The target is mRNA interferase MazF from Sphingomonadales.

Target sequence: MPFPFVERPRLRPRPVLLVTDALPGTDDVAWALMITTAENAGWPDDVSLIERHREFGLPVPCVIRTAKIATVQVSDVPHIGRLSDDLLDAVRVKLQRLLSL

Starting nanobody, numbered sequentially along its chain: QVQLVESGGGLVQAGGSLRLSCTASGYGFIILAEAWYRQAPGKERELVAAIFNFGDLKYADSVKGRFTISRDNTKNTVSLQMDSLKPEDTAVYYCNARVLSLDSEEIQEFWGQGTQVTVSS

Here is the predicted structure of the unmutated complex.
């Protein structure tokens, strides 16, 4: 058997939107929202970047999936770009709704 | 496994001030938001103020400009500074937290026991 299966670490770099600074007393962990391609759009409360993704350094049309929370370690995360104030406000409103506040 | 411990309630004259505190303890969670609610006799529980992990604040119209919510992340403590108190502020005040459990990846809600605030004329 010349080529055995090898369990490889997952190396799937994906852009995320950081929602917080690093949490104190953690190993630089922050709250983030997942970003997915426009092909996968259609969830309630997605915030569309389909026409504006290049403004933010994102190479393909995509959406911010506000319903998909992740944690990320921010010490080694490259900065891609910055969301505009209008879209940031839209994200914050949807996060408040997600938290029922 | 989050416990919320409240303090700072009591009796105060109108125009006075109180500071409520709520300390969260436990393991394996990230606090996404904290809030103070209140319930007066014969009324439904209402949101007073909220603070989100991402820094946004929310206040009921009836307390805006008089109450200030703040957070000390190093102590996992949220506080409600209540100034210019009025008799209509009399209620049981409840601390509330929405957390992300790291093990289950579910958002969970926790409540404190409540603390009485009484404002006399």
């Amino acid at each position: 058997m010349p080529f055995p299966f090898v369990e490889r670490p997952r190396l799937r770099p994906r852009p995320v939107l950081l929602v917080t600074d690093a949490l104190p007393g953690t190993d630089d962990v922050a709250w983030a929202l997942m970003i997915t391609t426009a092909e996968n759009a259609g969830w309630p409360d997605d915030v569309s970047l389909i026409e504006r993704h290049r403004e933010f350094g994102l190479p393909v049309p995509c959406v911010i999936r506000t319903a998909k929370i992740a944690t990320v370690q921010v010490s080694d995360v490259p900065h891609i770009g910055r969301l505009s104030d209008d879209l940031l406000d839209a994200v914050r409103v949807k996060l408040q709704r997600l938290l029922s506040l | 496994q989050v416990q919320l411990v409240e303090s700072g309630g009591g009796l105060v004259q109108a125009g006075g001030s109180l500071r409520l505190s709520c300390t969260a303890s436990g393991y394996g969670f990230i606090i996404l938001a904290e809030a103070w609610y209140r319930q007066a006799p014969g009324k439904e529980r209402e949101l007073v103020a909220a603070i989100f992990n991402f820094g946004d604040l929310k206040y009921a119209d009836s307390v805006k400009g008089r109450f200030t919510i703040s957070r000390d992340n190093t102590k996992n403590t949220v506080s409600l500074q209540m100034d210019s108190l009025k008799p209509e502020d009399t209620a049981v005040y409840y601390c509330n937290a929405r957390v992300l459990s790291l093990d289950s990846e579910e958002i969970q809600e926790f409540w404190g026991q409540g603390t009485q605030v009484t404002v006399s004329s």

All structures and binding changes described here come from a computational model that judges predicted interfaces; none is measured.

## Candidate 1: F54L/I107F

F54L/I107F makes the nanobody a much poorer predicted binder than its parent, the starting design. In the parent, F54 in CDR2 lies against target V19, W31, R92 and L95, while I107 in CDR3 meets target I69, L98 and L99. The candidate has no reliable pose. Both replacements stay hydrophobic, which suggests that shape matters at one or both sites.

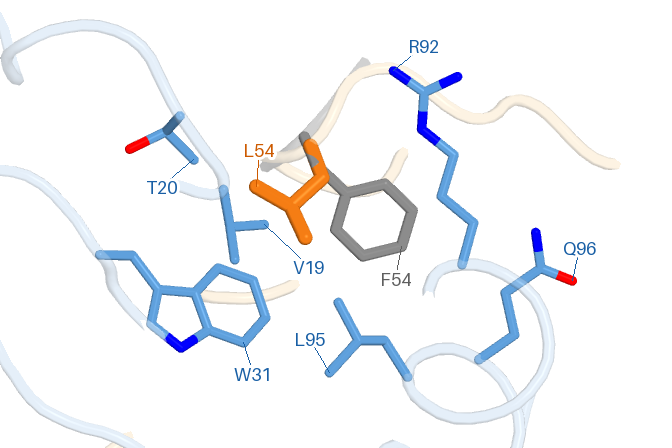
F54L is overlaid on the parent's pose near target V19, W31, R92 and L95, with the old side chain gray, the new one orange and target residues blue. Dashes in these pictures mark polar contacts in a single prediction; only those that persist from model to model count as bonds in the text.

## Candidate 2: F52D/D56Q

With F52D/D56Q in CDR2, the candidate is a far poorer predicted binder. The parent's F52 rests on target Q96, L99 and L101, and its D56 forms a salt bridge to target R92 and a hydrogen bond to Q96. The new contacts are uncertain. Putting a carboxylate beside two leucines is plausibly costly, though its effect cannot be separated from that of D56Q.

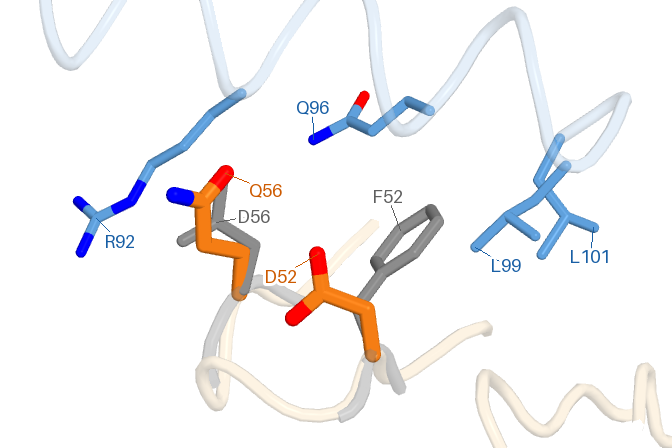
F52D/D56Q is superimposed on the parent's pose beside target R92, Q96, L99 and L101.

## Candidate 3: N53L/R98K

N53L/R98K gives a poorer predicted binder. In the parent, N53 in CDR2 sits against target T20 and W31. R98 in CDR3 lies along target L99 and L101 and hydrogen bonds to the backbone of target L99 and S100. Leucine removes a polar amide and lysine offers fewer hydrogen bond donors, but without a dependable pose the cause stays open.

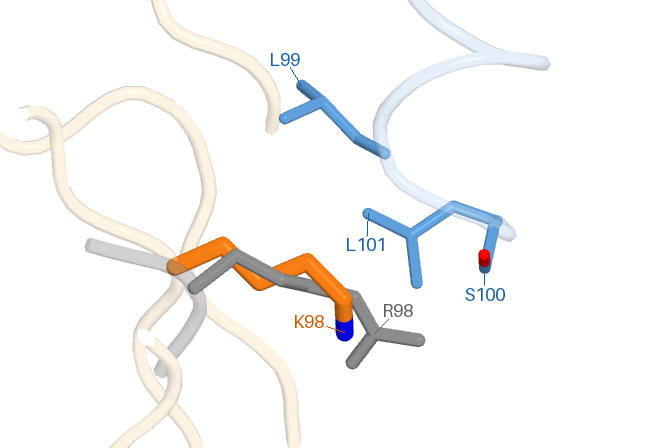
R98K is shown with target L99, S100 and L101.

## Candidate 4: F52L/I107F

Combining F52L/I107F produces a much poorer predicted binder. Leucine takes away the ring that covers target Q96, L99 and L101, while phenylalanine adds bulk where the parent's I107 meets target I69, L98 and L99. The model cannot place this candidate with confidence. I107F also appears in candidate 1, making it a suspect, but both times an aromatic CDR2 residue is lost too.

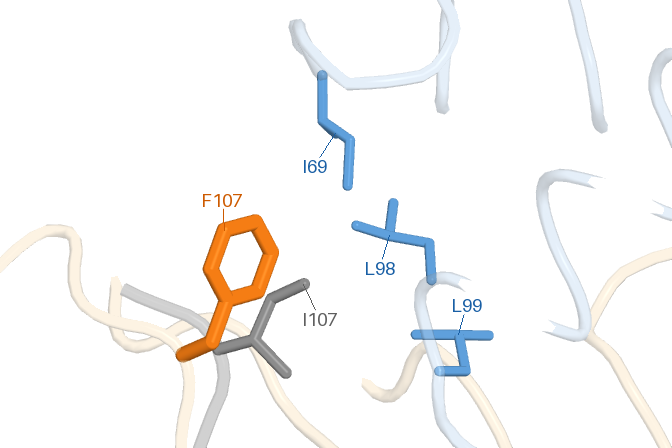
I107F is laid over the parent's pose next to target I69, L98 and L99.

## Candidate 5: N53S

The single replacement N53S yields a better predicted binder, which becomes the parent. Where asparagine presses against target T20 and W31, serine only grazes T20, L23 and W31. Less contact can therefore be an improvement. A small polar side chain may let CDR2 settle more comfortably beside the target's bulky tryptophan.

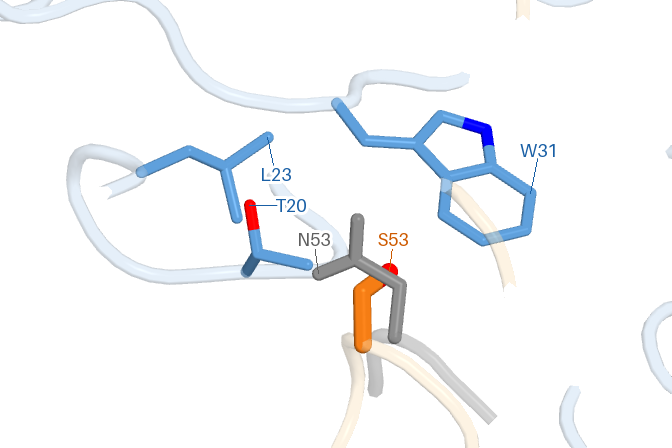
N53S appears alongside target T20, L23 and W31.

## Candidate 6: F52Y/D56H

Against the new parent, F52Y/D56H is a far poorer predicted binder. Tyrosine adds a hydroxyl to a ring that lies on target Q96, L99 and L101, and histidine replaces the aspartate that pairs with target R92. No trustworthy pose emerges. The hydroxyl may be hard to accommodate, or histidine may fit badly against the target's helix.

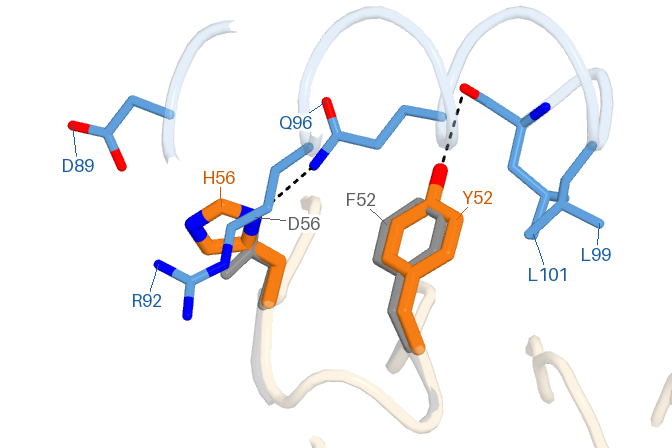
F52Y/D56H is drawn with target D89, R92, Q96, L99 and L101.

## Candidate 7: F54D/L100Y

F54D/L100Y leaves the nanobody a much poorer predicted binder. In this parent, F54 contacts target F3, W31, R92, L95 and Q96, and L100 in CDR3 contacts target I69. The candidate's placement is unresolved. Aspartate probably suits the largely nonpolar site poorly, even with target R92 nearby, although the larger tyrosine could also contribute.

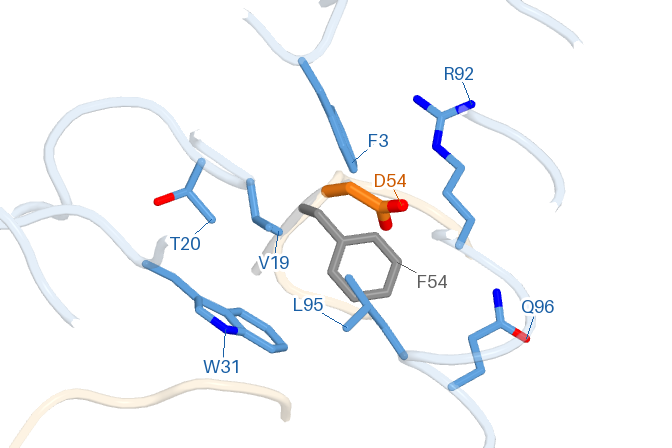
F54D is overlaid on the parent's pose among target F3, W31, R92, L95 and Q96.

## Candidate 8: I31P/D56K

The I31P/D56K candidate is a far poorer predicted binder. The parent's I31 in CDR1 makes no consistent target contact, but proline could distort the loop between binder I30 and L32, which both do. Lysine at binder position 56 brings a positive charge to where aspartate pairs with target R92. Both explanations are inferences, since there is no reliable pose.

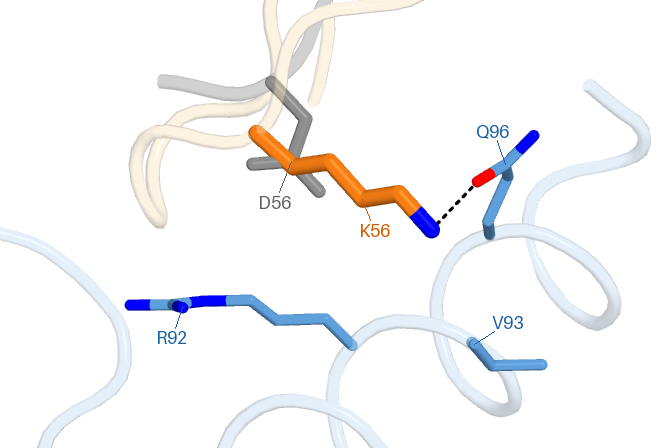
D56K is shown near target R92, V93 and Q96.

## Candidate 9: F54W/K58R

F54W/K58R results in a much poorer predicted binder. Tryptophan keeps contact with target R92 and L95, but trades F3, W31 and Q96 for V19 and L99. Arginine retains the hydrogen bond that the parent's K58 makes to the backbone of target L101 and adds one to target Q96, yet loses the packing against L101. The new contacts may not make up for the lost nonpolar fit around target W31 and L101.

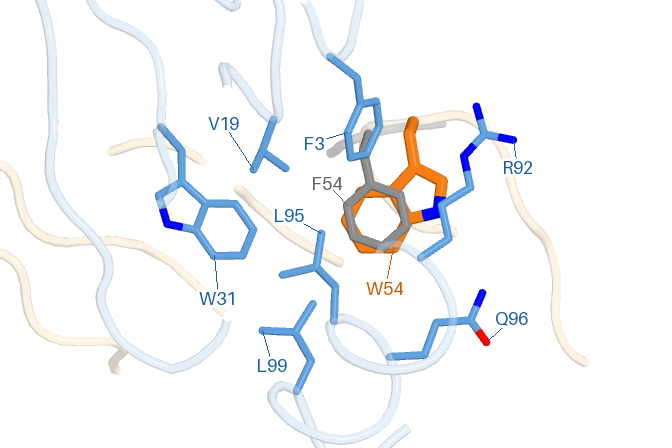
F54W is pictured with target F3, V19, W31, R92, L95, Q96 and L99.

## Candidate 10: A33V/D56S

Carrying A33V/D56S, the nanobody is a far poorer predicted binder. The parent's A33 in CDR1 just brushes target L99 and L101, and its D56 bonds with target R92 and Q96. Valine might crowd a tight space, while serine gives up charge and reach. The model finds no convincing pose to distinguish these effects.

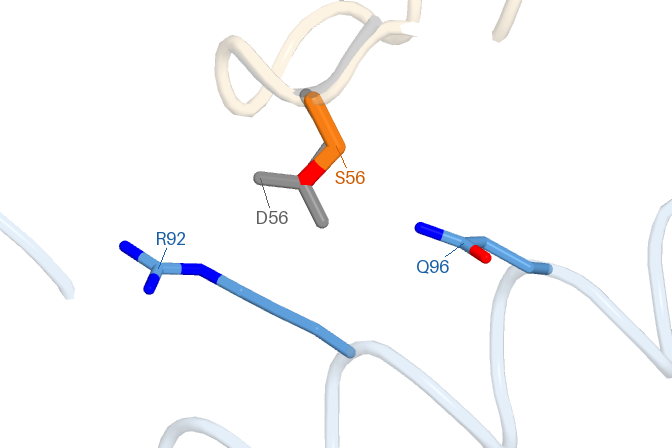
D56S appears beside target R92 and Q96.

## Candidate 11: I30V/F54H

I30V/F54H is a much poorer predicted binder than the parent. Valine trims the CDR1 side chain that leans on target L23. Histidine keeps a ring at binder position 54, but offers a smaller, more polar one to target W31 and L95. The pose is uncertain, and although the result fits a preference for phenylalanine, I30V may share the blame.

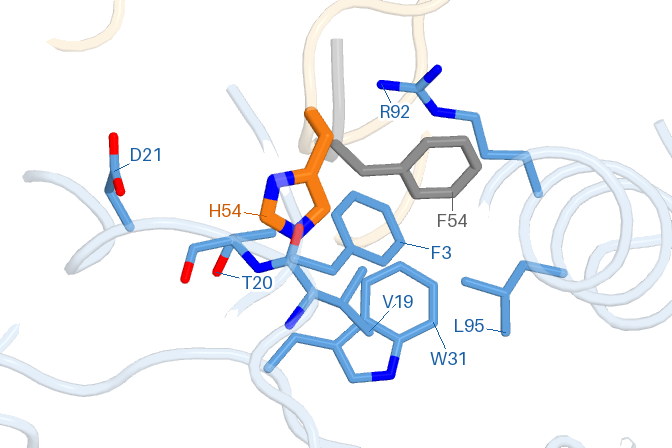
F54H is superimposed on the parent's pose near target F3, V19, W31, R92 and L95.

## Candidate 12: A50Y

A50Y alone makes a far poorer predicted binder. The parent's A50 in CDR2 sits against L101, the last residue of the target chain, which also meets binder F52 and K58. The candidate cannot be placed reliably. Tyrosine probably fills the room that alanine leaves for this leucine.

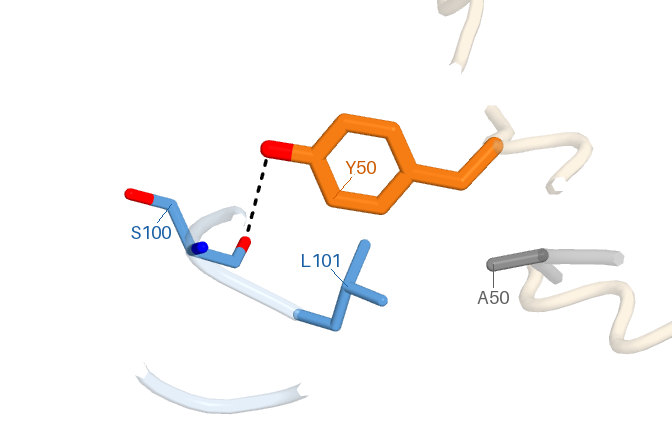
A50Y is drawn next to target S100 and L101.

## Candidate 13: L32Q

With L32Q, the candidate is a much poorer predicted binder. The parent's L32 in CDR1 spans target W31 and L99, linking two hydrophobic parts of the site. Glutamine is similar in size but polar, and gives no dependable pose. Because it is the only replacement, it offers fairly direct evidence that the model favors a nonpolar side chain here.

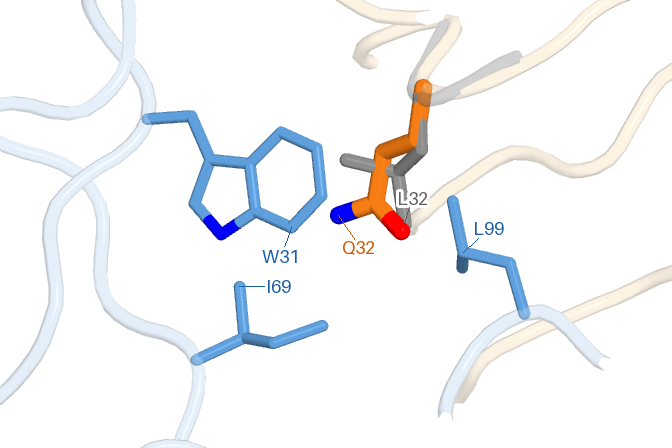
L32Q is laid over the parent's pose with target W31, I69 and L99.

## Candidate 14: S53T

S53T turns the parent into a poorer predicted binder. Serine only skims target T20, L23 and W31, whereas threonine, with its extra methyl group, presses on T20 and W31 much as the original asparagine does. Both larger residues fare worse than serine, supporting the inference that space here is limited.

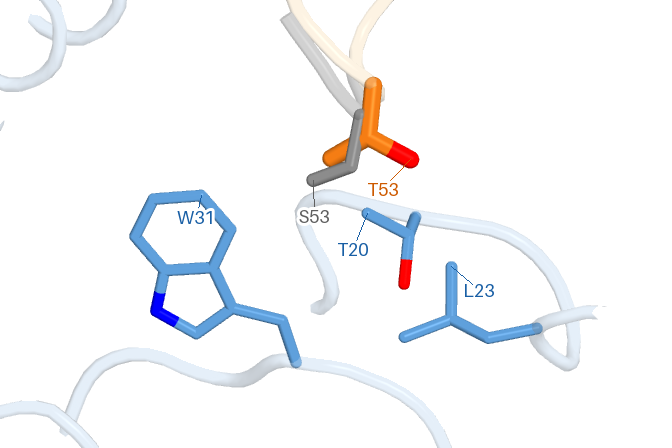
S53T is shown beside target T20, L23 and W31.

## Candidate 15: D103R/E105Q

D103R/E105Q in CDR3 gives a better predicted binder, and both replacements join N53S in the parent. Neither original acidic residue contacts the target consistently. The new R103 does not either, and Q105 only brushes target I69, so direct contacts explain little. The more positive charge or a shift in the loop's preferred shape may help.

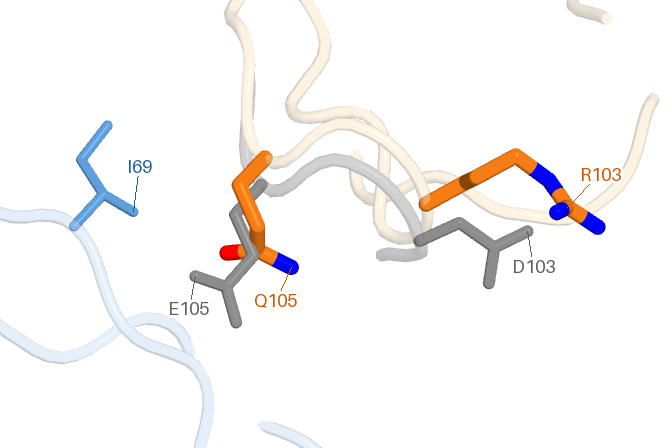
D103R/E105Q is pictured with target I69.

## Candidate 16: D56T/S101P

The D56T/S101P candidate is a better predicted binder and takes over as parent. Threonine gives up the salt bridge to target R92 and the hydrogen bond to Q96, touching both only lightly, so those bonds are evidently dispensable here. Binder position 101 makes no steady contact as either serine or proline.

Elsewhere, binder L102 gains contact with target T71, and binder F54 loses contact with target Q96. Proline may hold CDR3 in a useful shape, but neither replacement is tested alone. The earlier losses involving position 56 could reflect the particular side chains tried or their accompanying replacements.

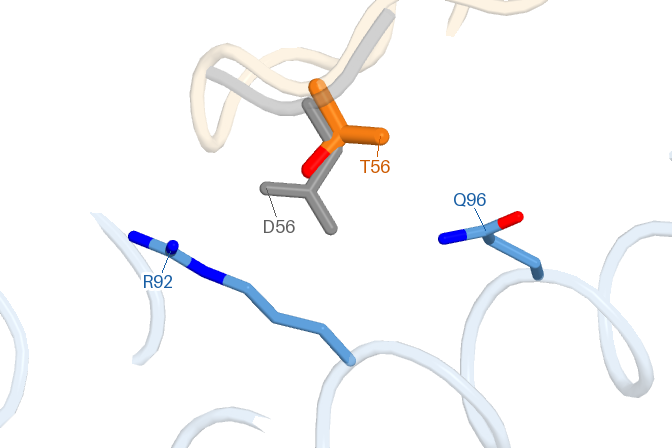
D56T is drawn alongside target R92 and Q96.

## Candidate 17: A33L/R98L

A33L/R98L produces a far poorer predicted binder. The parent's A33 lightly touches target L99 and L101, while its R98 lies against both and hydrogen bonds to the L99 backbone. No reliable pose results. Leucine may overfill position 33, as suspected for valine, or position 98 may need a polar tip near the target's backbone.

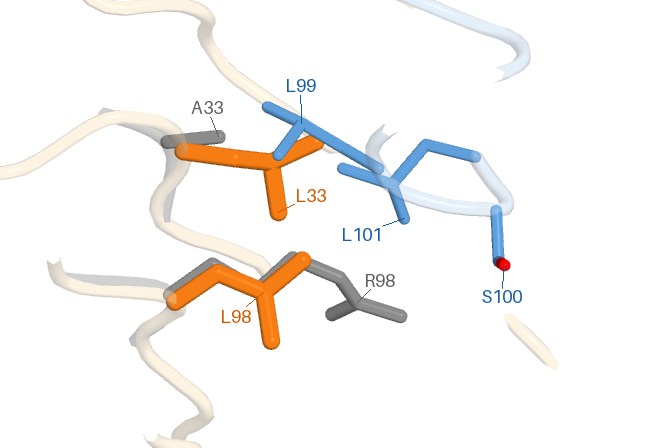
A33L/R98L is overlaid on the parent's pose near target L99, S100 and L101.

## Candidate 18: F54N/R103P

With F54N/R103P, the nanobody is a much poorer predicted binder. Asparagine removes the ring that rests on target V19, W31, R92 and L95, and proline replaces an arginine that grazes target T71. The candidate's contacts are unresolved. Lost aromatic packing is a likely cause, although another proline could also bend CDR3 unfavorably.

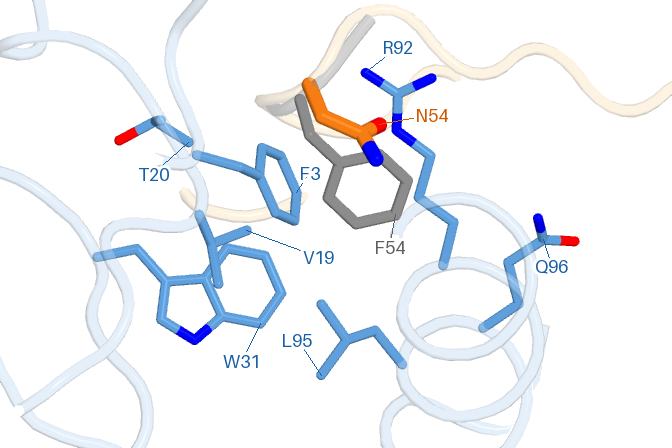
F54N is superimposed on the parent's pose among target V19, W31, R92 and L95.

## Candidate 19: R98K/V99T

R98K/V99T makes a better predicted binder, and both replacements are kept. Lysine stays against target L99 but loses arginine's backbone hydrogen bond and its contact with target L101. Binder position 99 has no steady contact before or after, while binder R103 gains a backbone hydrogen bond to target T71, suggesting that CDR3 adjusts.

R98K also appears in candidate 3, with the opposite outcome. The parent and the accompanying replacement both differ, so neither result reveals the effect of lysine alone.

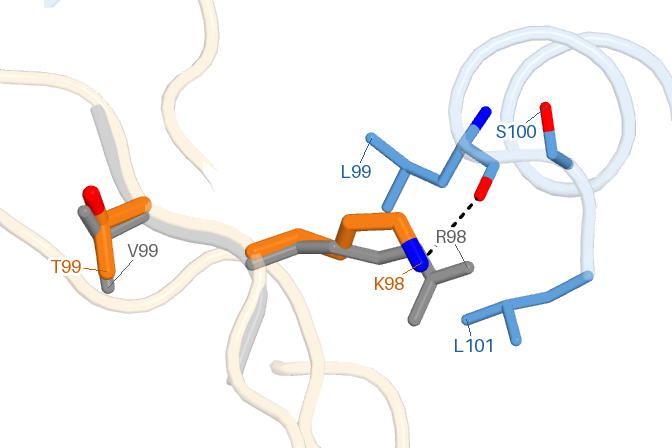
R98K/V99T is shown with target L99, S100 and L101.

## The resulting design

Candidate 19 is the best design overall and a far better predicted binder than the starting nanobody, with a confidently modelled interface. It carries N53S/D56T/R98K/V99T/S101P/D103R/E105Q.

Final sequence: QVQLVESGGGLVQAGGSLRLSCTASGYGFIILAEAWYRQAPGKERELVAAIFSFGTLKYADSVKGRFTISRDNTKNTVSLQMDSLKPEDTAVYYCNAKTLPLRSQEIQEFWGQGTQVTVSS

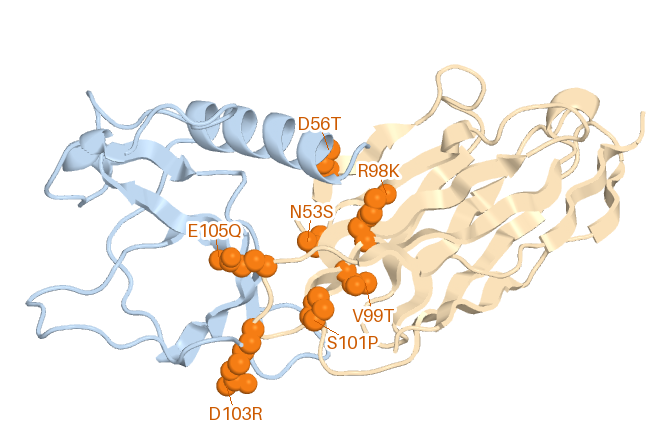
The whole final complex has the target in pale blue and the binder in pale orange, with side chains that differ from the start as orange spheres.

## What this target wants from a binder

The predictions favor a closely fitted hydrophobic center. Binder F52 covers target Q96, L99 and L101, binder F54 meets target W31, R92 and L95, and binder L32 bridges target W31 and L99. Every candidate that replaces either phenylalanine is a much poorer predicted binder, although each carries a second replacement. Binder L47, a small A50 and K58 surround target L101, with the lysine hydrogen bonding to its backbone.

Aliphatic side chains at binder I30, L100, L102 and I107 extend the interface over the target's strands, around V29, W31, I69 and T71. The predicted gains come around these anchors: a small serine at position 53, and the pairs D103R/E105Q, D56T/S101P and R98K/V99T. Together they leave a less acidic binder whose CDR3 engages target T71 through binder L102 and R103.

The predictions argue against bulk at binder positions 50 and 53 and polarity at 32. Less directly, they also disfavor enlarging A33, placing a ring at 107, and exchanging F52 or F54, even for another aromatic residue.